Biochemist: What is the target, and where does the binder sit?

Structural biologist: It is a DUF6630 domain-containing protein from Chryseobacterium, possibly just one domain of it. The site combines helical surfaces with neighboring strands and loops.

Biochemist: The target sequence is MEKYLRILKSFISDPRDYQEIERDFANLYNFPDEYIEHSGRLITKSDDFLWIGMVDLLLKYGYAFEVDWKEDCEVAEELLSKLFVKHNIQYTSDININQDMELDEYFSLVNKELIRHGYYRVYAMEIASDSYVVALGNIGYFQDIVDLDARVNLY

The starting design, a 76-residue minibinder, is SSLDEFDAEQIEDIEERAEKIEAMIEESGDEEEKEELKKLLKSLKAMVEYYENRIAERAEARRRGRGGSYRRRYRR

Modelled complex:
Amino acid sequence: MEKYLRILKSFISDPRDYQEIERDFANLYNFPDEYIEHSGRLITKSDDFLWIGMVDLLLKYGYAFEVDWKEDCEVAEELLSKLFVKHNIQYTSDININQDMELDEYFSLVNKELIRHGYYRVYAMEIASDSYVVALGNIGYFQDIVDLDARVNLY
Amino acid sequence: SSLDEFDAEQIEDIEERAEKIEAMIEESGDEEEKEELKKLLKSLKAMVEYYENRIAERAEARRRGRGGSYRRRYRR
């Protein structure tokens, strides 16, 4: 359980939200059958349901978003702006989106701009899906993320 | 590739920040501040290694004729 809480800490900037998510994750950890049955993701006990459940908590509390890999970059831009607001980050994008731009290119461009704008970066969380799960993580926790689980990828 | 260019630019920024943090550690007279700065510096160095490894992995995949790690995740 400690691994997941350390990863969660890197993506959650409000301590009150962290306390709620920590409690919800403890419930998931202790009573996984209720999550598996009601997740809506067609998961089983043989899947890594703790990982997926951790990601679902980030989604539920607005610390991540999920987009289809084919989604328009303009939609991703709008969703990412909500993440910036969630973290109280003032950021105005200078990226010119074009019709041929892939989502992973878009997120990498955002990280290039974020070089000049504090400690947050865009990460992907792998859940074996056709979608991107995207979150903002504080680089002060970087070793806790990448050393603990390879399913978190920095853009 | 353009992804390698993005990673290389991230490395450059992180190395600049690391140099500033190293200077702050050298000038600090507060052991608690030094320890916090050393932890941040360790994280920044780990991020540089992360991007360097990813660039190297992509270069190795191109020599074999594949963009392996990049396409493995998103081909599904």

How do they meet?

Structural biologist: The structures are models, and all effects on binding are computed estimates with no experimental test. Residues numbered above 100 belong to the target, the others to the binder. The binder's first helix lies along K112 and I115, near R121. Its second covers I139, F142 and L154.

Biochemist: What happens with S2->A and Y74->Q?

Structural biologist: Predicted binding is essentially unchanged, so the starting design stays. S2, at the start of the first helix, only grazes E105, and alanine makes no lasting contact. Position 74, in the tail, stays clear of the target with either side chain.

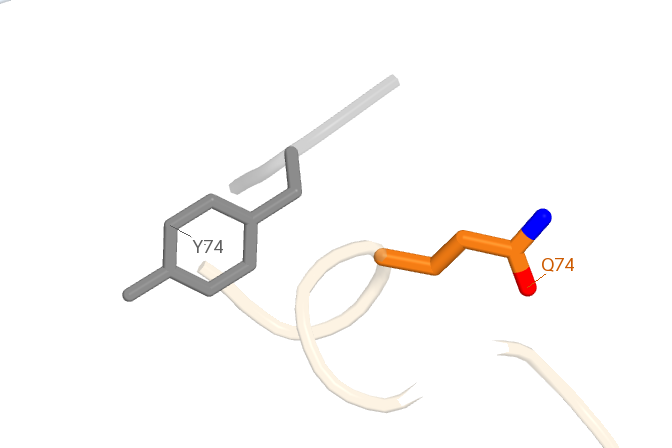
Y74->Q, with the old binder overlaid on the new pose and no target residue near enough to draw; close-ups show old side chains in gray, new ones in orange and target residues in blue. Throughout, dashed lines are the polar contacts of just the one model drawn; some don't hold up in repeat predictions, and the text doesn't count them.

Biochemist: And L3->A with D13->L?

Structural biologist: This mutant outperforms the start in silico and becomes the best design so far. Position 3 makes no regular contact either way. D13, in the first helix, touches I115 and forms a salt bridge with R121. Leucine gives up that bridge and lies against K112 and I115, while the binder repositions and M47 reaches R121. Nonpolar contact may be worth more here than the charge pair, though the substitutions are not separated.

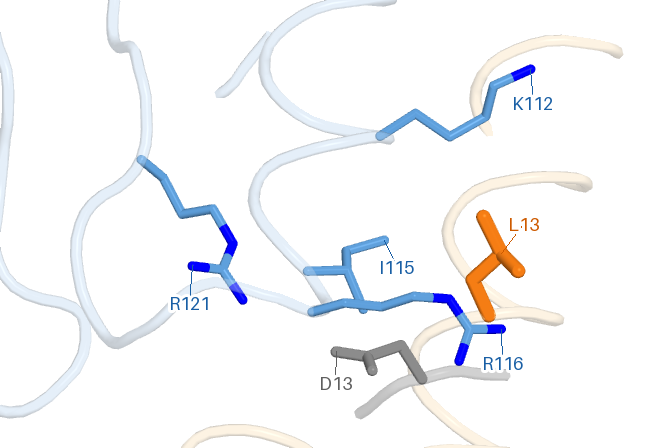
D13->L with target residues K112, I115, R116 and R121.

Biochemist: What does Q10->L do, one turn away?

Structural biologist: It is predicted to strengthen binding and is carried forward. Glutamine rests against N111, whereas leucine joins L13 on K112 and I115 in an adjusted pose. Lysine has a long hydrocarbon stem beneath its charge, so it and the isoleucine plausibly form a greasy patch that suits leucine.

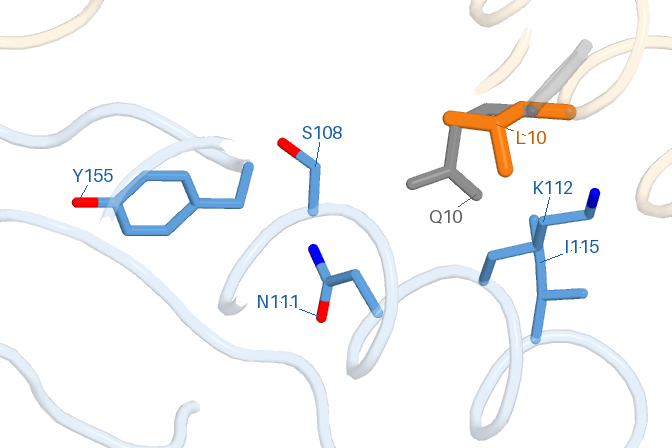
Q10->L with target residues S108, N111, K112, I115 and Y155.

Biochemist: How about M47->F in the second helix?

Structural biologist: It underperforms badly in silico and is dropped. Methionine lies against R121, I139 and F142. Phenylalanine keeps those neighbors and adds L154, but the binder moves. The contacts alone don't explain the loss; perhaps a rigid ring fits this space poorly.

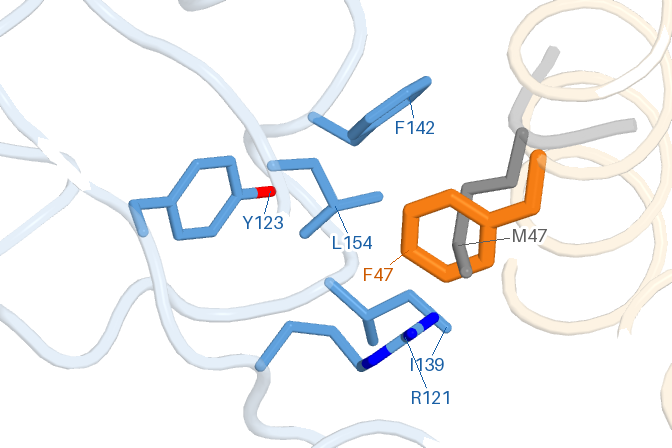
M47->F with target residues R121, Y123, I139, F142 and L154.

Biochemist: What if position 13 becomes small and polar, with L13->S?

Structural biologist: That is predicted to weaken binding, so leucine stays. Serine hardly reaches K112 and I115, and neighboring L10 loses I115 too. This single substitution suggests that position 13 needs enough nonpolar bulk to cover the patch.

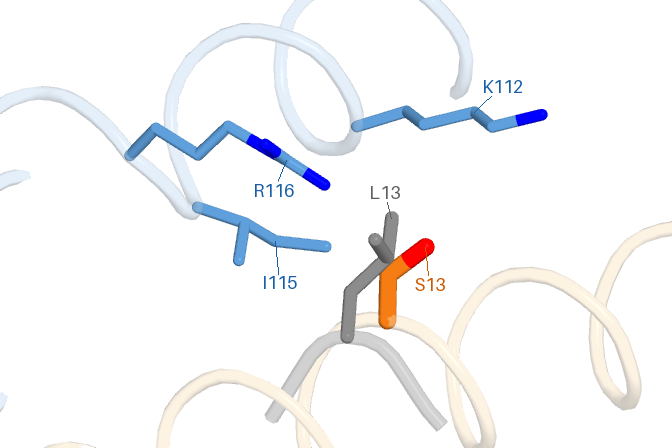
L13->S with target residues K112, I115 and R116.

Biochemist: How does R17->K with M47->L fare?

Structural biologist: The mutant underperforms the best design so far in silico and is set aside. R17, in the first helix, hydrogen-bonds to the backbone of I115 and G118 and touches R116 and H117. Lysine engages only I115. Leucine at 47 keeps F142 but loses R121 and I139. Both helices give up contacts as the pose changes, so either substitution could be responsible.

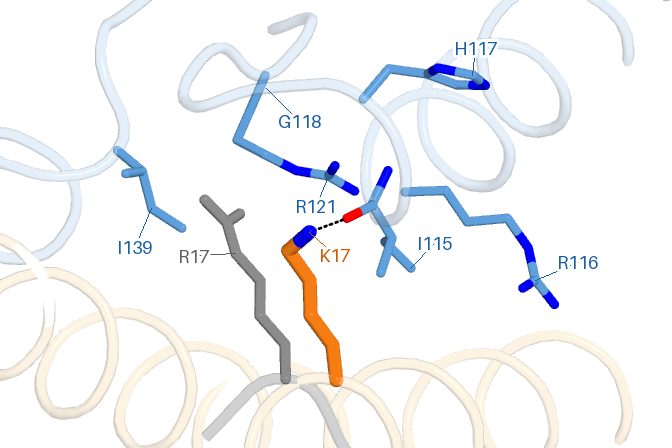
R17->K with target residues I115, R116, H117, G118, R121 and I139.

Biochemist: And M47->A together with R73->Q?

Structural biologist: The pair is predicted to weaken binding greatly and is not kept. Beforehand, M47 touches R121, I139 and F142, while R73, late in the second helix, just brushes E126. The mutant cannot be placed reliably on the target, so I can't describe its contacts or divide the blame.

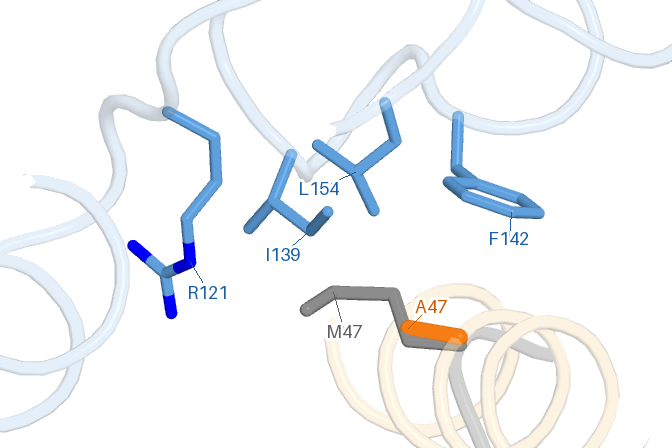
M47->A with target residues R121, I139, F142 and L154.

Biochemist: What about Y50->V?

Structural biologist: Valine underperforms by a wide margin in silico, and tyrosine stays. From the second helix, Y50 spans F142, V146 and L154 and hydrogen-bonds to the L154 backbone. Valine retains only F142, and the binder shifts. The site appears to favor a long aromatic side chain with a polar tip.

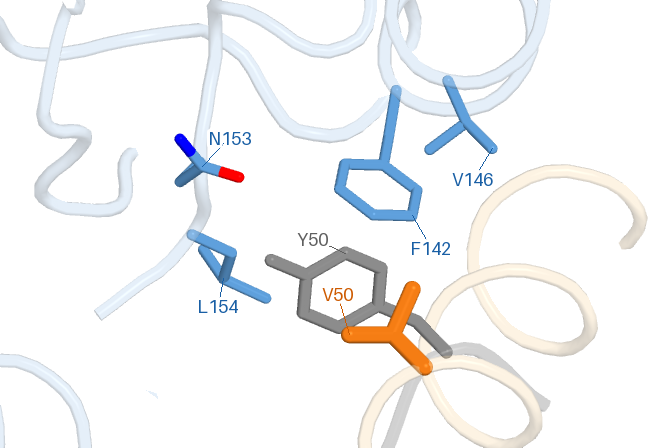
Y50->V with target residues F142, V146, N153 and L154.

Biochemist: What comes of E16->P and A46->P?

Structural biologist: They are predicted to weaken binding severely and are discarded. E16 has no persistent target contact, while A46 nestles against F142 and Q143. With the prolines, no trustworthy arrangement emerges. Proline lacks the backbone hydrogen that helical bonding needs, so placing one in each helix probably distorts the scaffold.

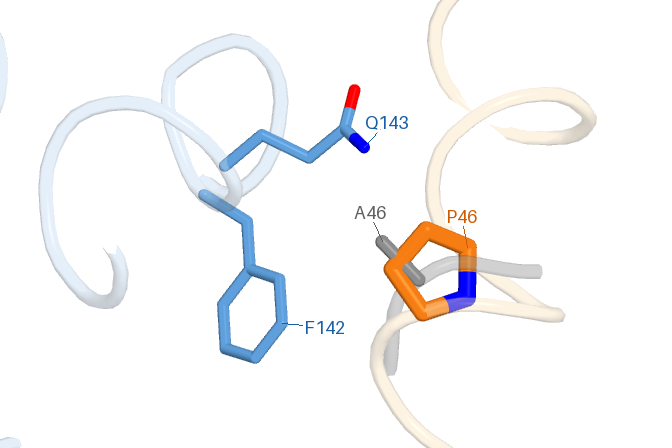
A46->P with target residues F142 and Q143.

Biochemist: How do R17->Q and S43->N compare?

Structural biologist: This mutant outperforms in silico and is now the best design so far. Arginine at 17 puts a positive charge near R121. Neutral glutamine hydrogen-bonds to R121, keeps the G118 backbone bond and touches Y119. In the second helix, asparagine preserves serine's bond to the I139 backbone and also leans on that residue. The binder resettles, with E9 forming a salt bridge to R116 and L44 reaching I139. Relieved repulsion and a closer fit may both contribute.

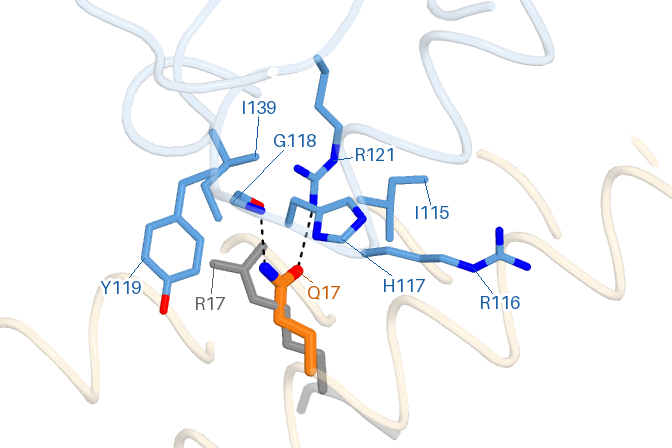
R17->Q with target residues I115, R116, H117, G118, Y119, R121 and I139.

Biochemist: Suppose serine returns, with N43->S alongside Y74->L?

Structural biologist: The combination is predicted to weaken binding, so N43 and Y74 remain. Serine still bonds to the I139 backbone but loses asparagine's packing, and the E9 bridge to R116 disappears as the binder moves. Position 74 is away from the target in both designs, which points toward position 43 without proving it.

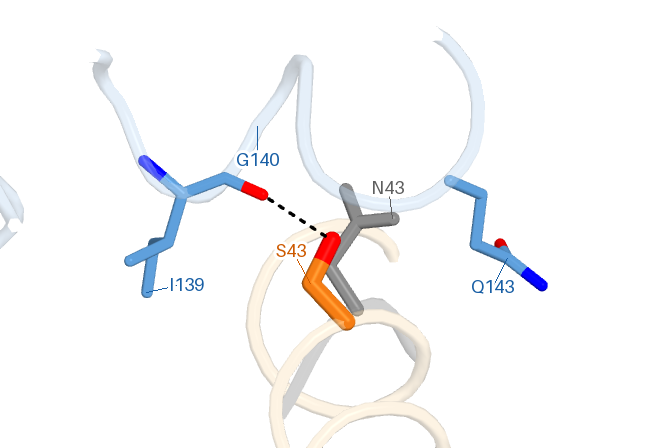
N43->S with target residues I139, G140 and Q143.

Biochemist: What about L10->F with L13->M?

Structural biologist: In silico, the mutant underperforms heavily, and both leucines stay. Phenylalanine extends beyond K112 and I115 to S108 and N111, and methionine adds I115 to leucine's K112 and R116. Yet F6 loses K112, I14 loses I115, and E9 loses its bridge to R116. The new side chains may gain contacts at their neighbors' expense.

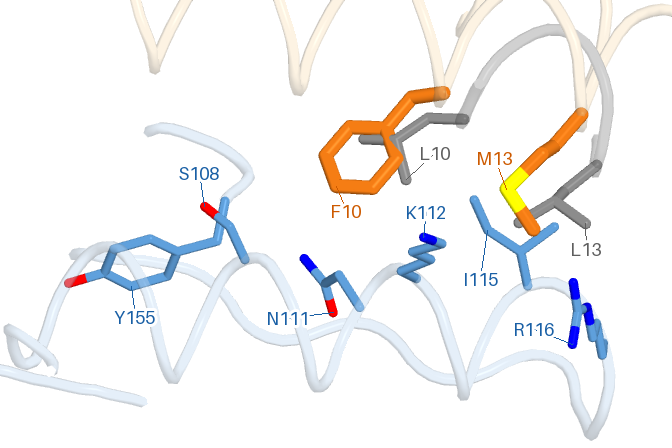
L10->F and L13->M with target residues S108, N111, K112, I115, R116 and Y155.

Biochemist: And going smaller, with L13->A and I14->A?

Structural biologist: That is predicted to weaken binding sharply and is not carried forward. Alanine at 13 touches I115 instead of K112 and R116, while alanine at 14 scarcely reaches I115, where isoleucine rests. L10 loses I115 as well. Together, the methyl groups probably leave this nonpolar patch poorly covered.

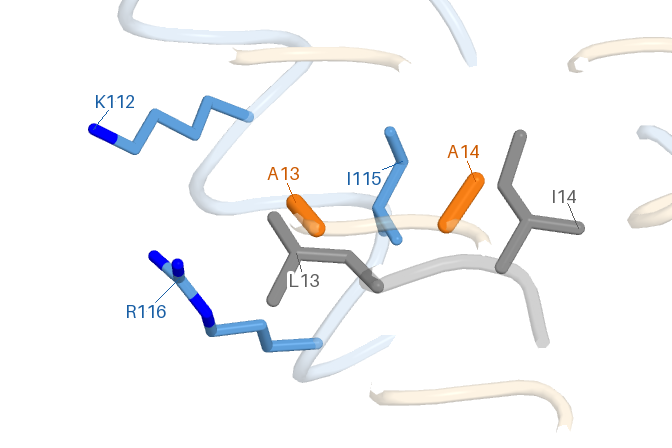
L13->A and I14->A with target residues K112, I115 and R116.

Biochemist: What if L10->F comes with Q17->M?

Structural biologist: This mutant also underperforms markedly in silico and is dropped. Phenylalanine adds N111 to leucine's contacts, but F6, E9 and I14 suffer the same losses as in the other F10 mutant. Methionine touches I115 and gives up glutamine's hydrogen bonds to G118 and R121. The recurring pattern makes the ring suspect, although it never appears alone.

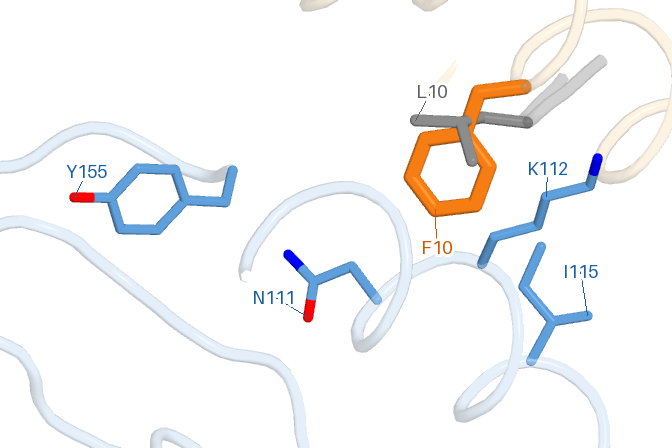
L10->F with target residues N111, K112, I115 and Y155.

Biochemist: How do E9->Y and R54->N turn out?

Structural biologist: They are predicted to weaken binding substantially, and neither is kept. E9, in the first helix, forms salt bridges with K112 and R116; uncharged tyrosine merely lies against K112. R54, in the second, hydrogen-bonds to the L154 backbone, a contact the shorter asparagine loses. Polar anchors vanish from both helices, and either loss could matter.

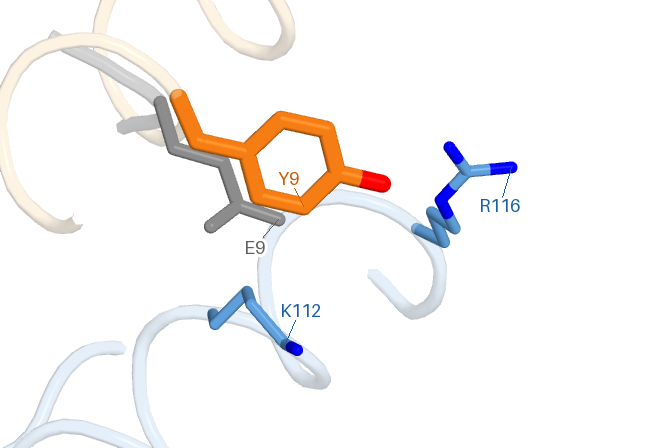
E9->Y with target residues K112 and R116.

Biochemist: And N43->Q with R54->V?

Structural biologist: The mutant underperforms in silico, leaving the best design so far unchanged. Glutamine trades the I139 backbone bond for bonds to F142 and Q143, while valine loses arginine's hold on L154. The binder shifts, and E9, L10 and L13 each lose contact with part of the target helix. Those losses may outweigh glutamine's gains, but its own effect is unresolved.

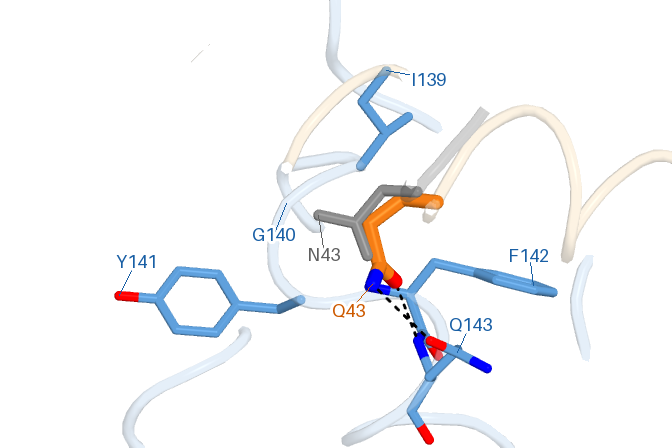
N43->Q with target residues I139, G140, Y141, F142 and Q143.

Biochemist: What happens with M47->A and Y70->W?

Structural biologist: This pair is predicted to strengthen binding and is kept. Alanine retains only I139 from methionine's contacts with R121, I139, F142 and L154. Nearby, K42 reaches Q143 and N43 moves from I139 to G140. Position 70, late in the second helix, has no stable target contact either way, so the contacts don't clearly explain the gain. M47->A also appears in the earlier mutant with R73->Q, so its effect may depend on the accompanying substitution or on the Q17 and N43 now present.

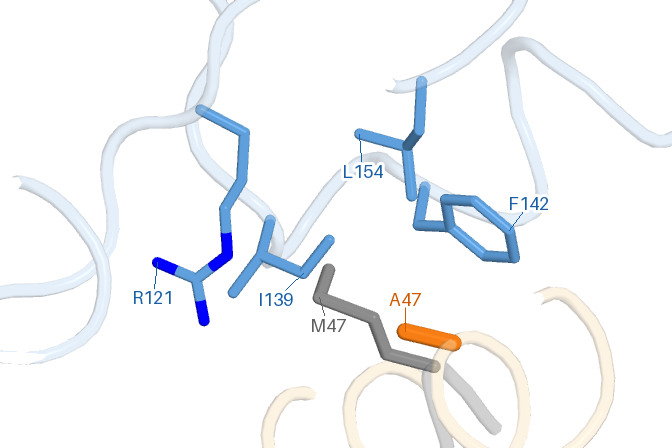
M47->A with target residues R121, I139, F142 and L154.

Biochemist: Which design is best overall?

Structural biologist: That last mutant, which far outperforms the start in silico and has a confidently modeled interface. It carries L3->A, Q10->L, D13->L, R17->Q, S43->N, M47->A and Y70->W.

Its sequence is SSADEFDAELIELIEEQAEKIEAMIEESGDEEEKEELKKLLKNLKAAVEYYENRIAERAEARRRGRGGSWRRRYRR

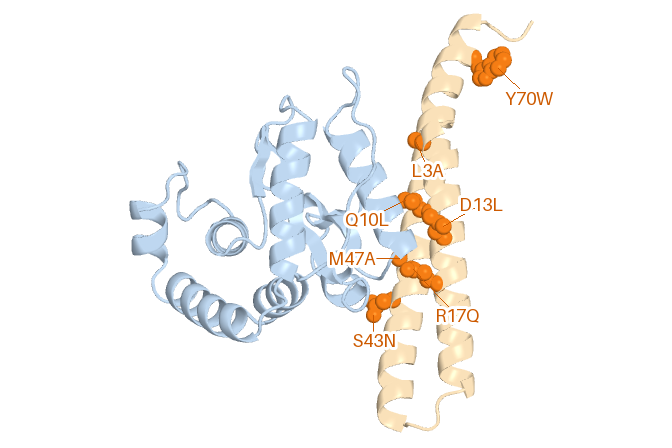
The whole final complex, with the target pale blue, the binder pale orange and side chains that differ from the start as orange spheres.

Biochemist: So what does this target want from a binder?

Structural biologist: On the first helix, the predictions favor a nonpolar face over K112 and I115, with leucines at 10 and 13 flanked by F6 and I14. They favor an acidic residue at 9 for K112 and R116, and a neutral hydrogen-bonding one at 17 beside G118 and R121.

On the second helix, they favor tyrosine at 50 against F142 and L154, with Y51 and R54 bonding to the nearby backbone. Asparagine suits 43, where it finally bonds to the backbone of G140, F142 and Q143. Alanine fits at 46 and, depending on context, at 47.

They disfavor a small residue at 13 or 50 and phenylalanine at 47. Less certainly, since these changes come in pairs, they argue against phenylalanine at 10, prolines within the helices and removing the charged anchors at 9 and 54.